# Shaping a minibinder for a SpoVG family protein

The target, a SpoVG family protein from Fusobacterium (possibly one domain of it): MKVTDIKIRLKDEKKVKAIVEVTLDNQLIIHGIRLVQTDKAFVITMPHFKGKGDKYLDLVHPANAGFRKYLTDEIVTKYQELVNKK

The starting design, a 69-residue minibinder: GPLDEVRESYKGASLTIRRYPDGKVIFRFRLPDGTSADALVEFKRPISRRELLQLLRAQMRRLRAFLDQ

The predicted pose of the binder on its target:
């Protein structure tokens, strides 16, 4: 399964840098992904449910860490292309 | 409107998954205190009822584990 399109809406915020829609295999669009800058790196957050304390449950979940990393890398690449344009 | 929906509850929380003719699928999680969240996934073709039930089973495993921790 591969990323076939990325749509990015830039945010002017300290942590949340973009809202992202990802199309996979031209078959599936995931809405509401956030690109978040942490102290150490960019990470993505899937649409999620906040439980008690600091517990979160992703409503749409990448099947494994490898696929999450792949999605993150693709989104970060596209984001950096947009923000580095001039 | 939706083609149909499936729903399951656990410890007062619920998950509803609705499928639509245009390929949209909405997941809705709800806690007993009224807290809820939605996610939208869009397929290029409508998923089948069998696929909808498979999604429900998979997401309910995750919801139950989350609530049990």
């Amino acid at each position: 399964m591969k990323v076939t399109d990325i749509k990015i809406r830039l945010k002017d915020e300290k942590k949340v840098k973009a809202i992202v829609e990802v199309t996979l295999d031209n078959q599936l669009i995931i809405h509401g992904i956030r690109l978040v800058q942490t102290d150490k790196a960019f990470v993505i957050t899937m649409p999620h449910f906040k439980g008690k304390g600091d517990k979160y449950l992703d409503l749409v979940h990448p099947a494994n860490a490898g696929f999450r990393k792949y999605l993150t890398d693709e989104i970060v690449t596209k984001y950096q292309e947009l923000v580095n344009k001039k | 409107g939706p083609l149909d929906e499936v729903r399951e509850s656990y410890k007062g929380a619920s998950l509803t998954i609705r499928r639509y003719p245009d390929g949209k699928v909405i997941f809705r999680f709800r806690l007993p205190d009224g807290t809820s969240a939605d996610a939208l996934v869009e397929f290029k073709r409508p998923i089948s009822r069998r696929e909808l039930l498979q999604l429900l089973r998979a997401q309910m495993r995750r919801l139950r584990a989350f609530l049990d921790q």

The site spans target residues N26 to H31, P47 to G51, and K55 to H61, mostly in strands. Every structure and binding outcome here comes from computation rather than measurement. Replacements are always in the binder, and each variant is made from the best design so far.

## 1. V41->E and R62->E

V41 lies in strand 4 and R62 in helix 1. The starting design has no reliable placement on the target, so their contacts are unknown. Where does this variant land in predicted binding?

Below the start. It cannot be placed either, so no contacts explain the drop.

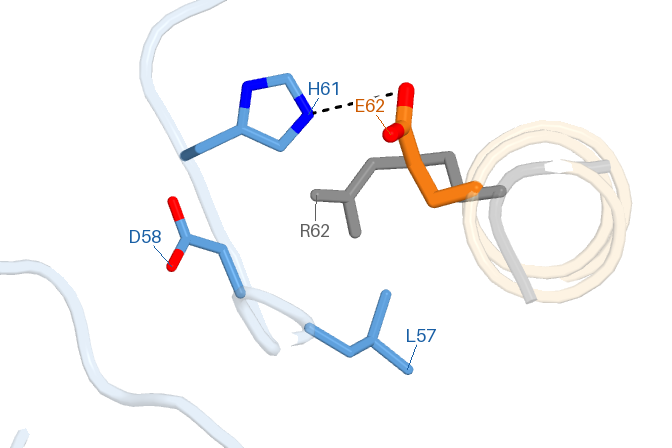
R62->E, with the old side chain gray, the new one orange, and target L57, D58 and H61 blue. The close-ups each come from a single predicted structure, whose polar contacts are dashed; the text follows the consensus of the predictions, so the two can differ.

## 2. A37->Q, L40->Y and F43->Y

All three sit in strand 4, with no known partners. Do these more polar side chains compromise predicted binding?

Yes, they do. The binder's position remains uncertain, as does the cause.

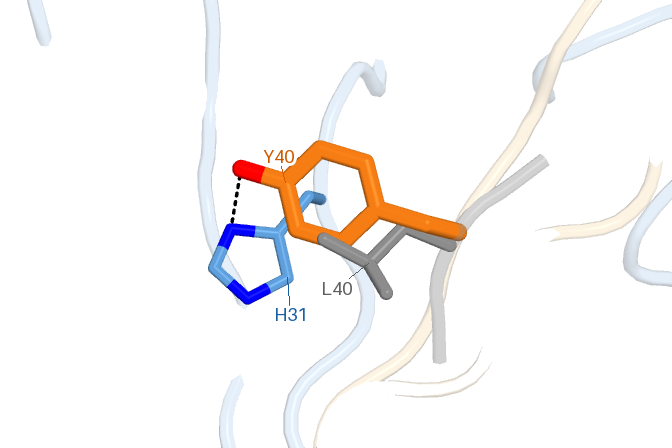
L40->Y with target H31.

## 3. A37->L and R62->F

These replacements make strand 4 and helix 1 more hydrophobic. Does that raise, lower or preserve modelled binding?

It lowers it, again without a dependable complex to interpret.

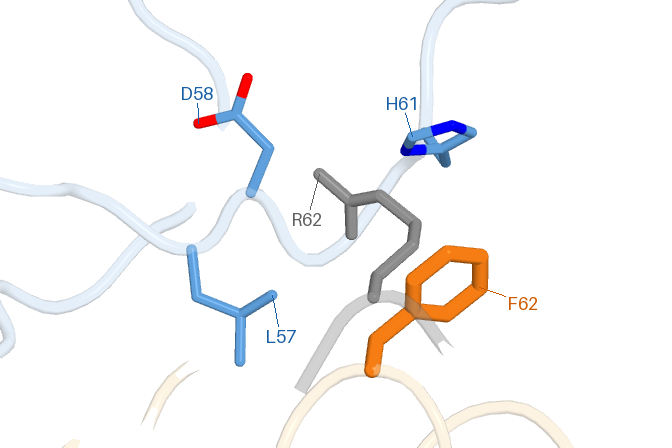
R62->F with target L57, D58 and H61.

## 4. A37->P and R62->I

The same positions now take proline and isoleucine. Does the variant lose or gain predicted affinity?

It loses affinity in the model and remains unplaced. Proline often disrupts strands, but no contacts confirm that here.

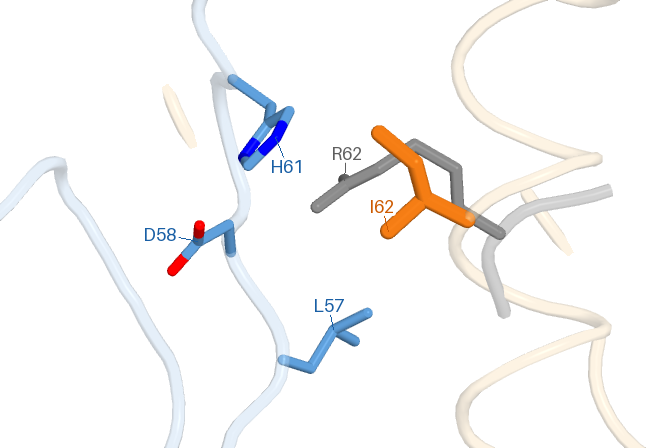
R62->I with target L57, D58 and H61.

## 5. L31->M, L40->M and E42->T

L31 is in strand 3, and L40 and E42 are in strand 4, all without known contacts. Where does predicted binding land relative to the start?

Far above it, and all three replacements carry forward. The binder now has a defined position. Its M40 and T42 form backbone-to-backbone hydrogen bonds with target H31 and I29, respectively, as neighboring strands do. Both rest against target H31, while T42 also hydrogen-bonds to that histidine and touches target I29. Binder M31 meets target F49.

Threonine favors strands and methionine adapts to nearby surfaces, which may help the pairing, though no single replacement can take the credit.

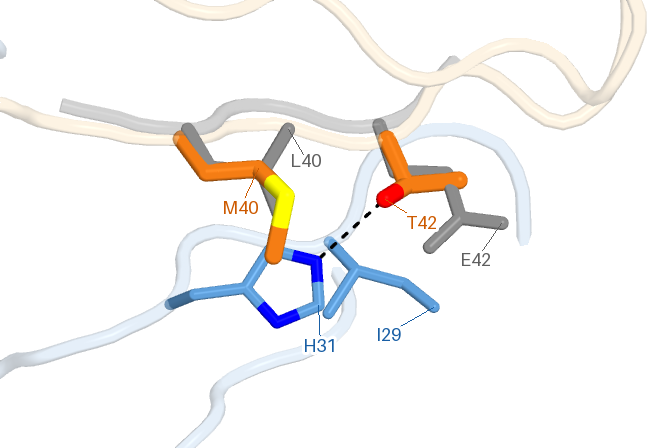
E42->T and L40->M with target I29 and H31.

## 6. A37->E and R62->E

Binder A37 now touches target F49, while R62 lies against target L57 and H61 and hydrogen-bonds to the backbone of target D58. Do two glutamates compromise predicted binding?

Yes, severely. E37 still touches F49 and E62 hydrogen-bonds to H61, but the arginine's links to L57 and D58 disappear. Binder F66 shifts from target F49 to G51. Added negative charge near an aromatic ring and the acidic D58, with nothing to offset it, may be costly.

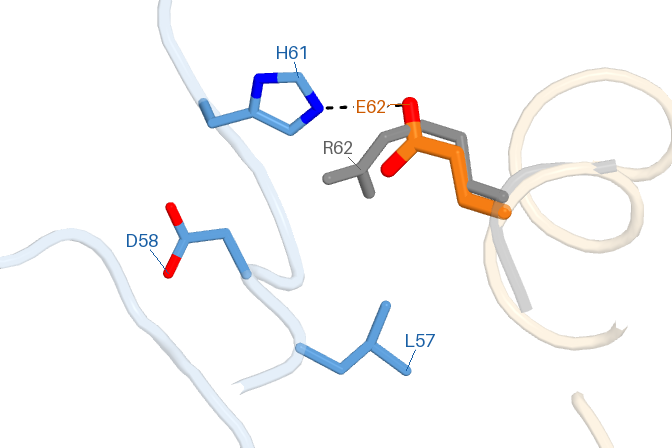
R62->E with target L57, D58 and H61.

## 7. F29->Y and L53->R

F29, in strand 3, contacts target F49, whereas L53, in helix 1, has no regular target partner. Does modelled binding rise, fall or hold?

It falls. Y29 leaves F49 for target L57 and L59, hydrogen-bonding to the latter's backbone, and R53 finds no lasting contact. Binder R62 loses target L57 and D58, so the new hydroxyl may gain its bond at the expense of others.

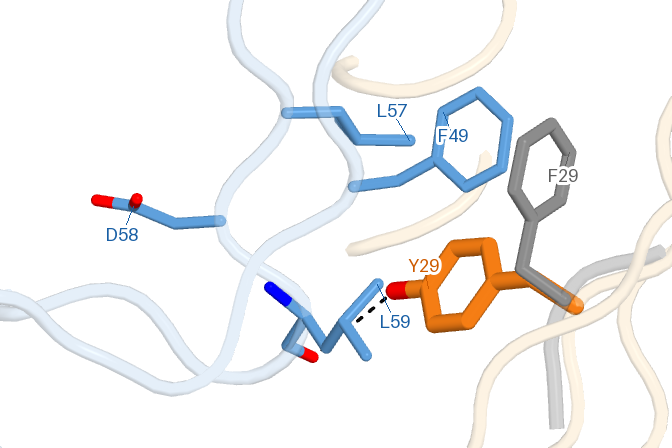
F29->Y with target F49, L57, D58 and L59.

## 8. T35->R and V41->E

In strand 4, T35 touches target F49, and V41 nestles among target L28, I30 and V60. Is affinity expected to be lost or gained?

A large loss is predicted, and the binder can no longer be placed reliably. Burying a charge in valine's hydrophobic patch is a likely cause, though the replacements are not separated.

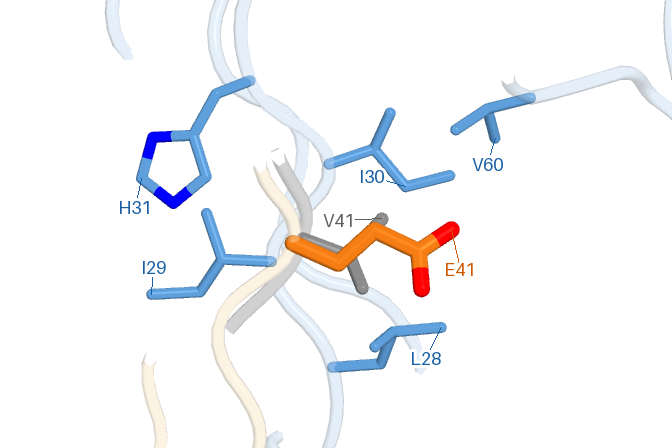
V41->E with target L28, I29, I30, H31 and V60.

## 9. F29->Y and R62->E

Binder F29 meets target F49, and R62 reaches target L57, D58 and H61. Where does the prediction put this variant against the best design so far?

Far below it. Y29 again turns to target L57 and L59, while E62 only grazes L57. New contacts from binder F27 to target V60 and from binder F66 to target G51 apparently cannot compensate.

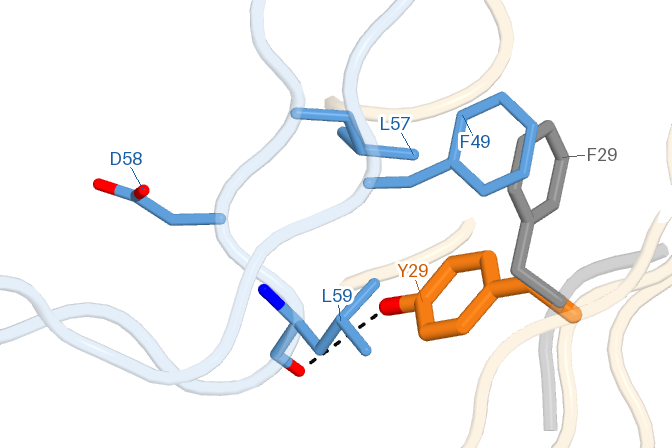
F29->Y with target F49, L57, D58 and L59.

## 10. M31->W and R45->L

Binder M31 leans on target F49, and loop residue R45 has no consistent target contact. Does this pair compromise predicted binding?

It does. W31 keeps F49, L45 remains unengaged, and binder F66 adds target G51. These contacts do not explain the decline.

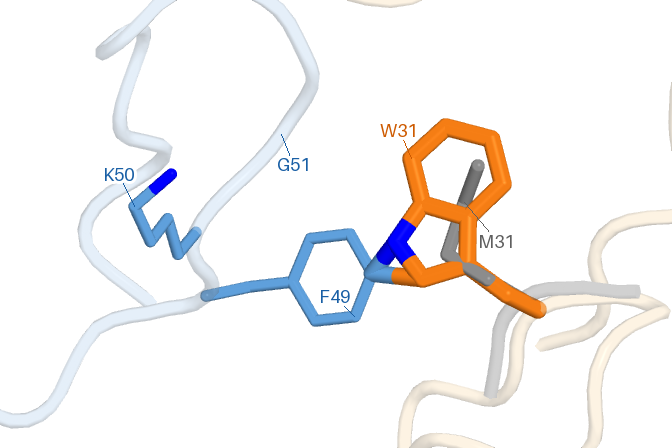
M31->W with target F49, K50 and G51.

## 11. F27->Y, F29->V and T42->I

In strand 3, F27 has no stable target partner and F29 touches target F49. Binder T42 pairs with target I29 and hydrogen-bonds to target H31. Is modelled binding raised, lowered or preserved?

Lowered sharply. Y27 reaches target V60, and V29 touches target F49 and L59. I42 keeps the backbone pairing but has no hydroxyl to bond with H31, and binder R62 loses target L57 and D58. The missing polar links may outweigh the added packing.

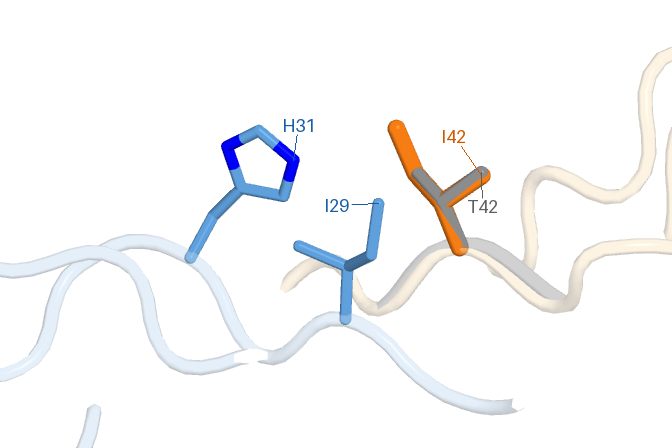
T42->I with target I29 and H31.

## 12. M31->R and M40->R

Binder M31 contacts target F49, and M40 pairs with target H31. Do two arginines lose or gain predicted affinity?

They lose it, although both contacts survive. R31 adds a hydrogen bond to the backbone of target K50, and R40 adds one to target H31, while binder T35 loses F49. The new bonds may not repay the cost of drawing charged groups out of water.

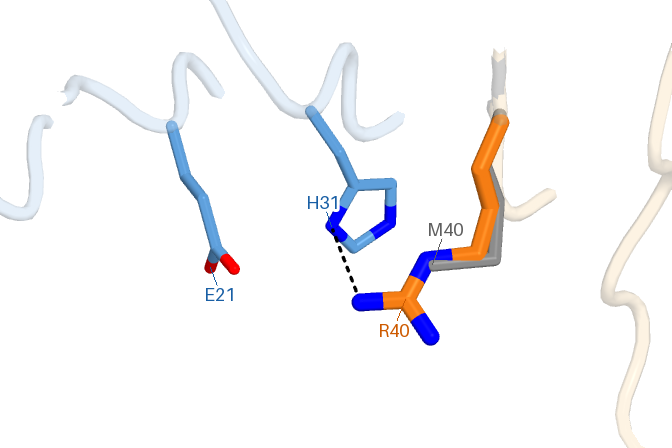
M40->R with target E21 and H31.

## 13. T42->E and R62->E

Binder T42 engages target I29 and H31, and R62 engages target L57, D58 and H61. Where does this variant land in modelled binding?

Far below the best design so far. E42 keeps the hydrogen bonds but stops packing against H31, and E62 has only a hydrogen bond to H61. Looser packing and extra negative charge could both contribute.

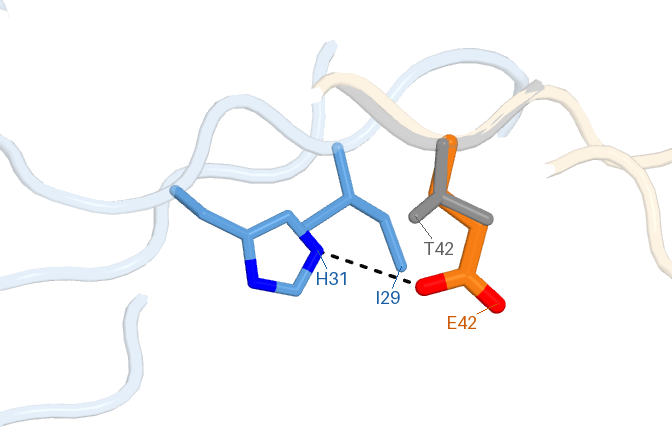
T42->E with target I29 and H31.

## 14. A37->E, V41->E and K44->A

A37 touches target F49, V41 sits against target L28, I30 and V60, and loop residue K44 pairs its backbone with that of target Q27. Is predicted binding compromised?

Yes, heavily. E37 and A44 keep their partners, but E41 loses I30. Binder Q59 loses its hydrogen bond to the backbone of target L59, and binder F66 leaves F49. Glutamate again seems ill suited to these hydrophobic surfaces.

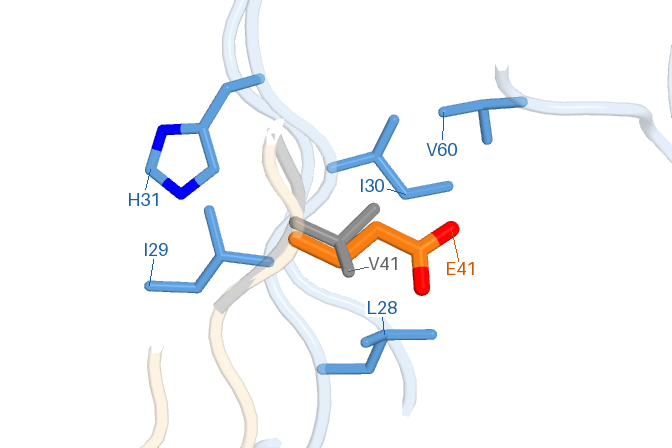
V41->E with target L28, I29, I30, H31 and V60.

## 15. S36->M and R62->N

S36, in strand 4, just brushes target F49, while R62 spans target L57, D58 and H61. Does expected binding rise, fall or stay level?

It falls steeply. M36 makes no sustained contact, and N62 only skims L57 and H61, with no bond to D58. Asparagine is probably too short to stand in for arginine.

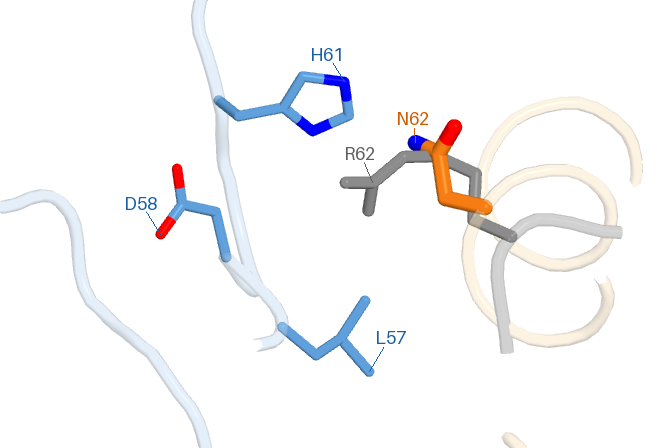
R62->N with target L57, D58 and H61.

## 16. Q59->K and R62->E

In helix 1, Q59 hydrogen-bonds to the backbone of target L59, and R62 contacts target L57, D58 and H61. Does the variant lose or gain predicted affinity?

It gains, and both replacements carry forward. K59 keeps the hydrogen bond and also lies against L59. E62 touches and hydrogen-bonds to H61, and binder F27 picks up target V60.

Every earlier variant with E62 fares worse, so context appears to matter. Lysine, about one helical turn away, may restore the positive charge that leaves with arginine, though it is never tested alone.

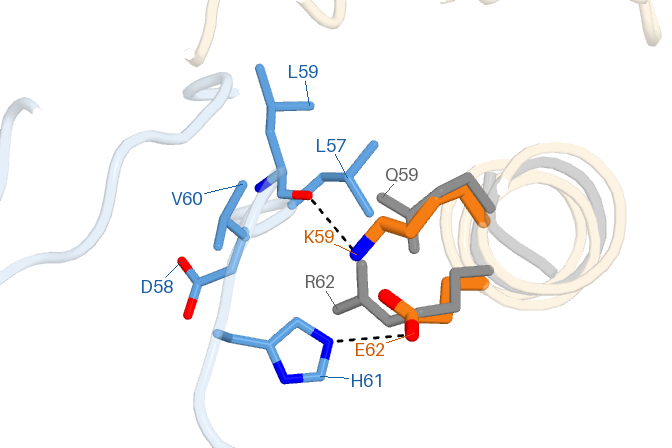
R62->E and Q59->K with target L57, D58, L59, V60 and H61.

## 17. T35->R and K44->A

Binder T35 touches target F49, and K44 touches and pairs with target Q27. Where does predicted binding land relative to the best design so far?

Above it, and both replacements are kept. R35 holds F49 and adds a hydrogen bond to the backbone of target K50, while A44 preserves the Q27 contacts. Arginine's reach may help, though neither replacement is isolated. Both appear earlier in poor variants containing V41->E, which adds to the suspicion on that glutamate.

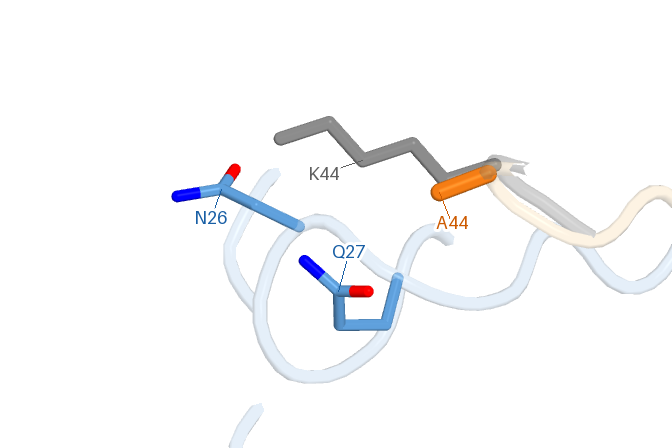
K44->A with target N26 and Q27.

## What the target wants

The best design overall: GPLDEVRESYKGASLTIRRYPDGKVIFRFRMPDGRSADAMVTFARPISRRELLQLLRAKMRELRAFLDQ

It carries L31->M, T35->R, L40->M, E42->T, K44->A, Q59->K and R62->E. Its interface is confidently modelled, and its predicted binding is far better than the start's.

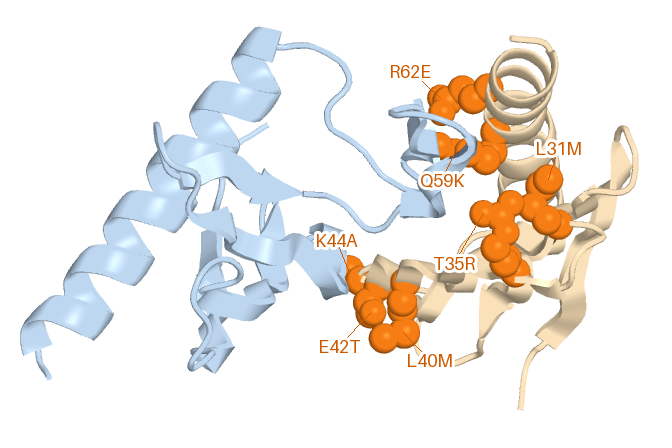
The final complex, with the target pale blue, the binder pale orange, and side chains that differ from the start as orange spheres.

The predictions favor a binder whose backbone at positions 40, 42 and 44 pairs with target H31, I29 and Q27. Along that stretch they favor methionine at 40, a hydrophobic valine at 41 for target L28, I30 and V60, and threonine at 42, whose hydroxyl can bond to target H31. Alanine suffices at 44.

Around target F49, they favor nonpolar packing from binder F29, M31, A37 and F66, with a long hydrogen-bond donor at 35 reaching the backbone of target K50. On the helix, they favor K59 and E62 together, engaging target L59 and H61.

Since every variant combines replacements, the warnings are inferences. The predictions argue against glutamate at binder positions 37, 41 or 42, tyrosine at 29, tryptophan or arginine at 31, and giving up R62 without a compensating change nearby.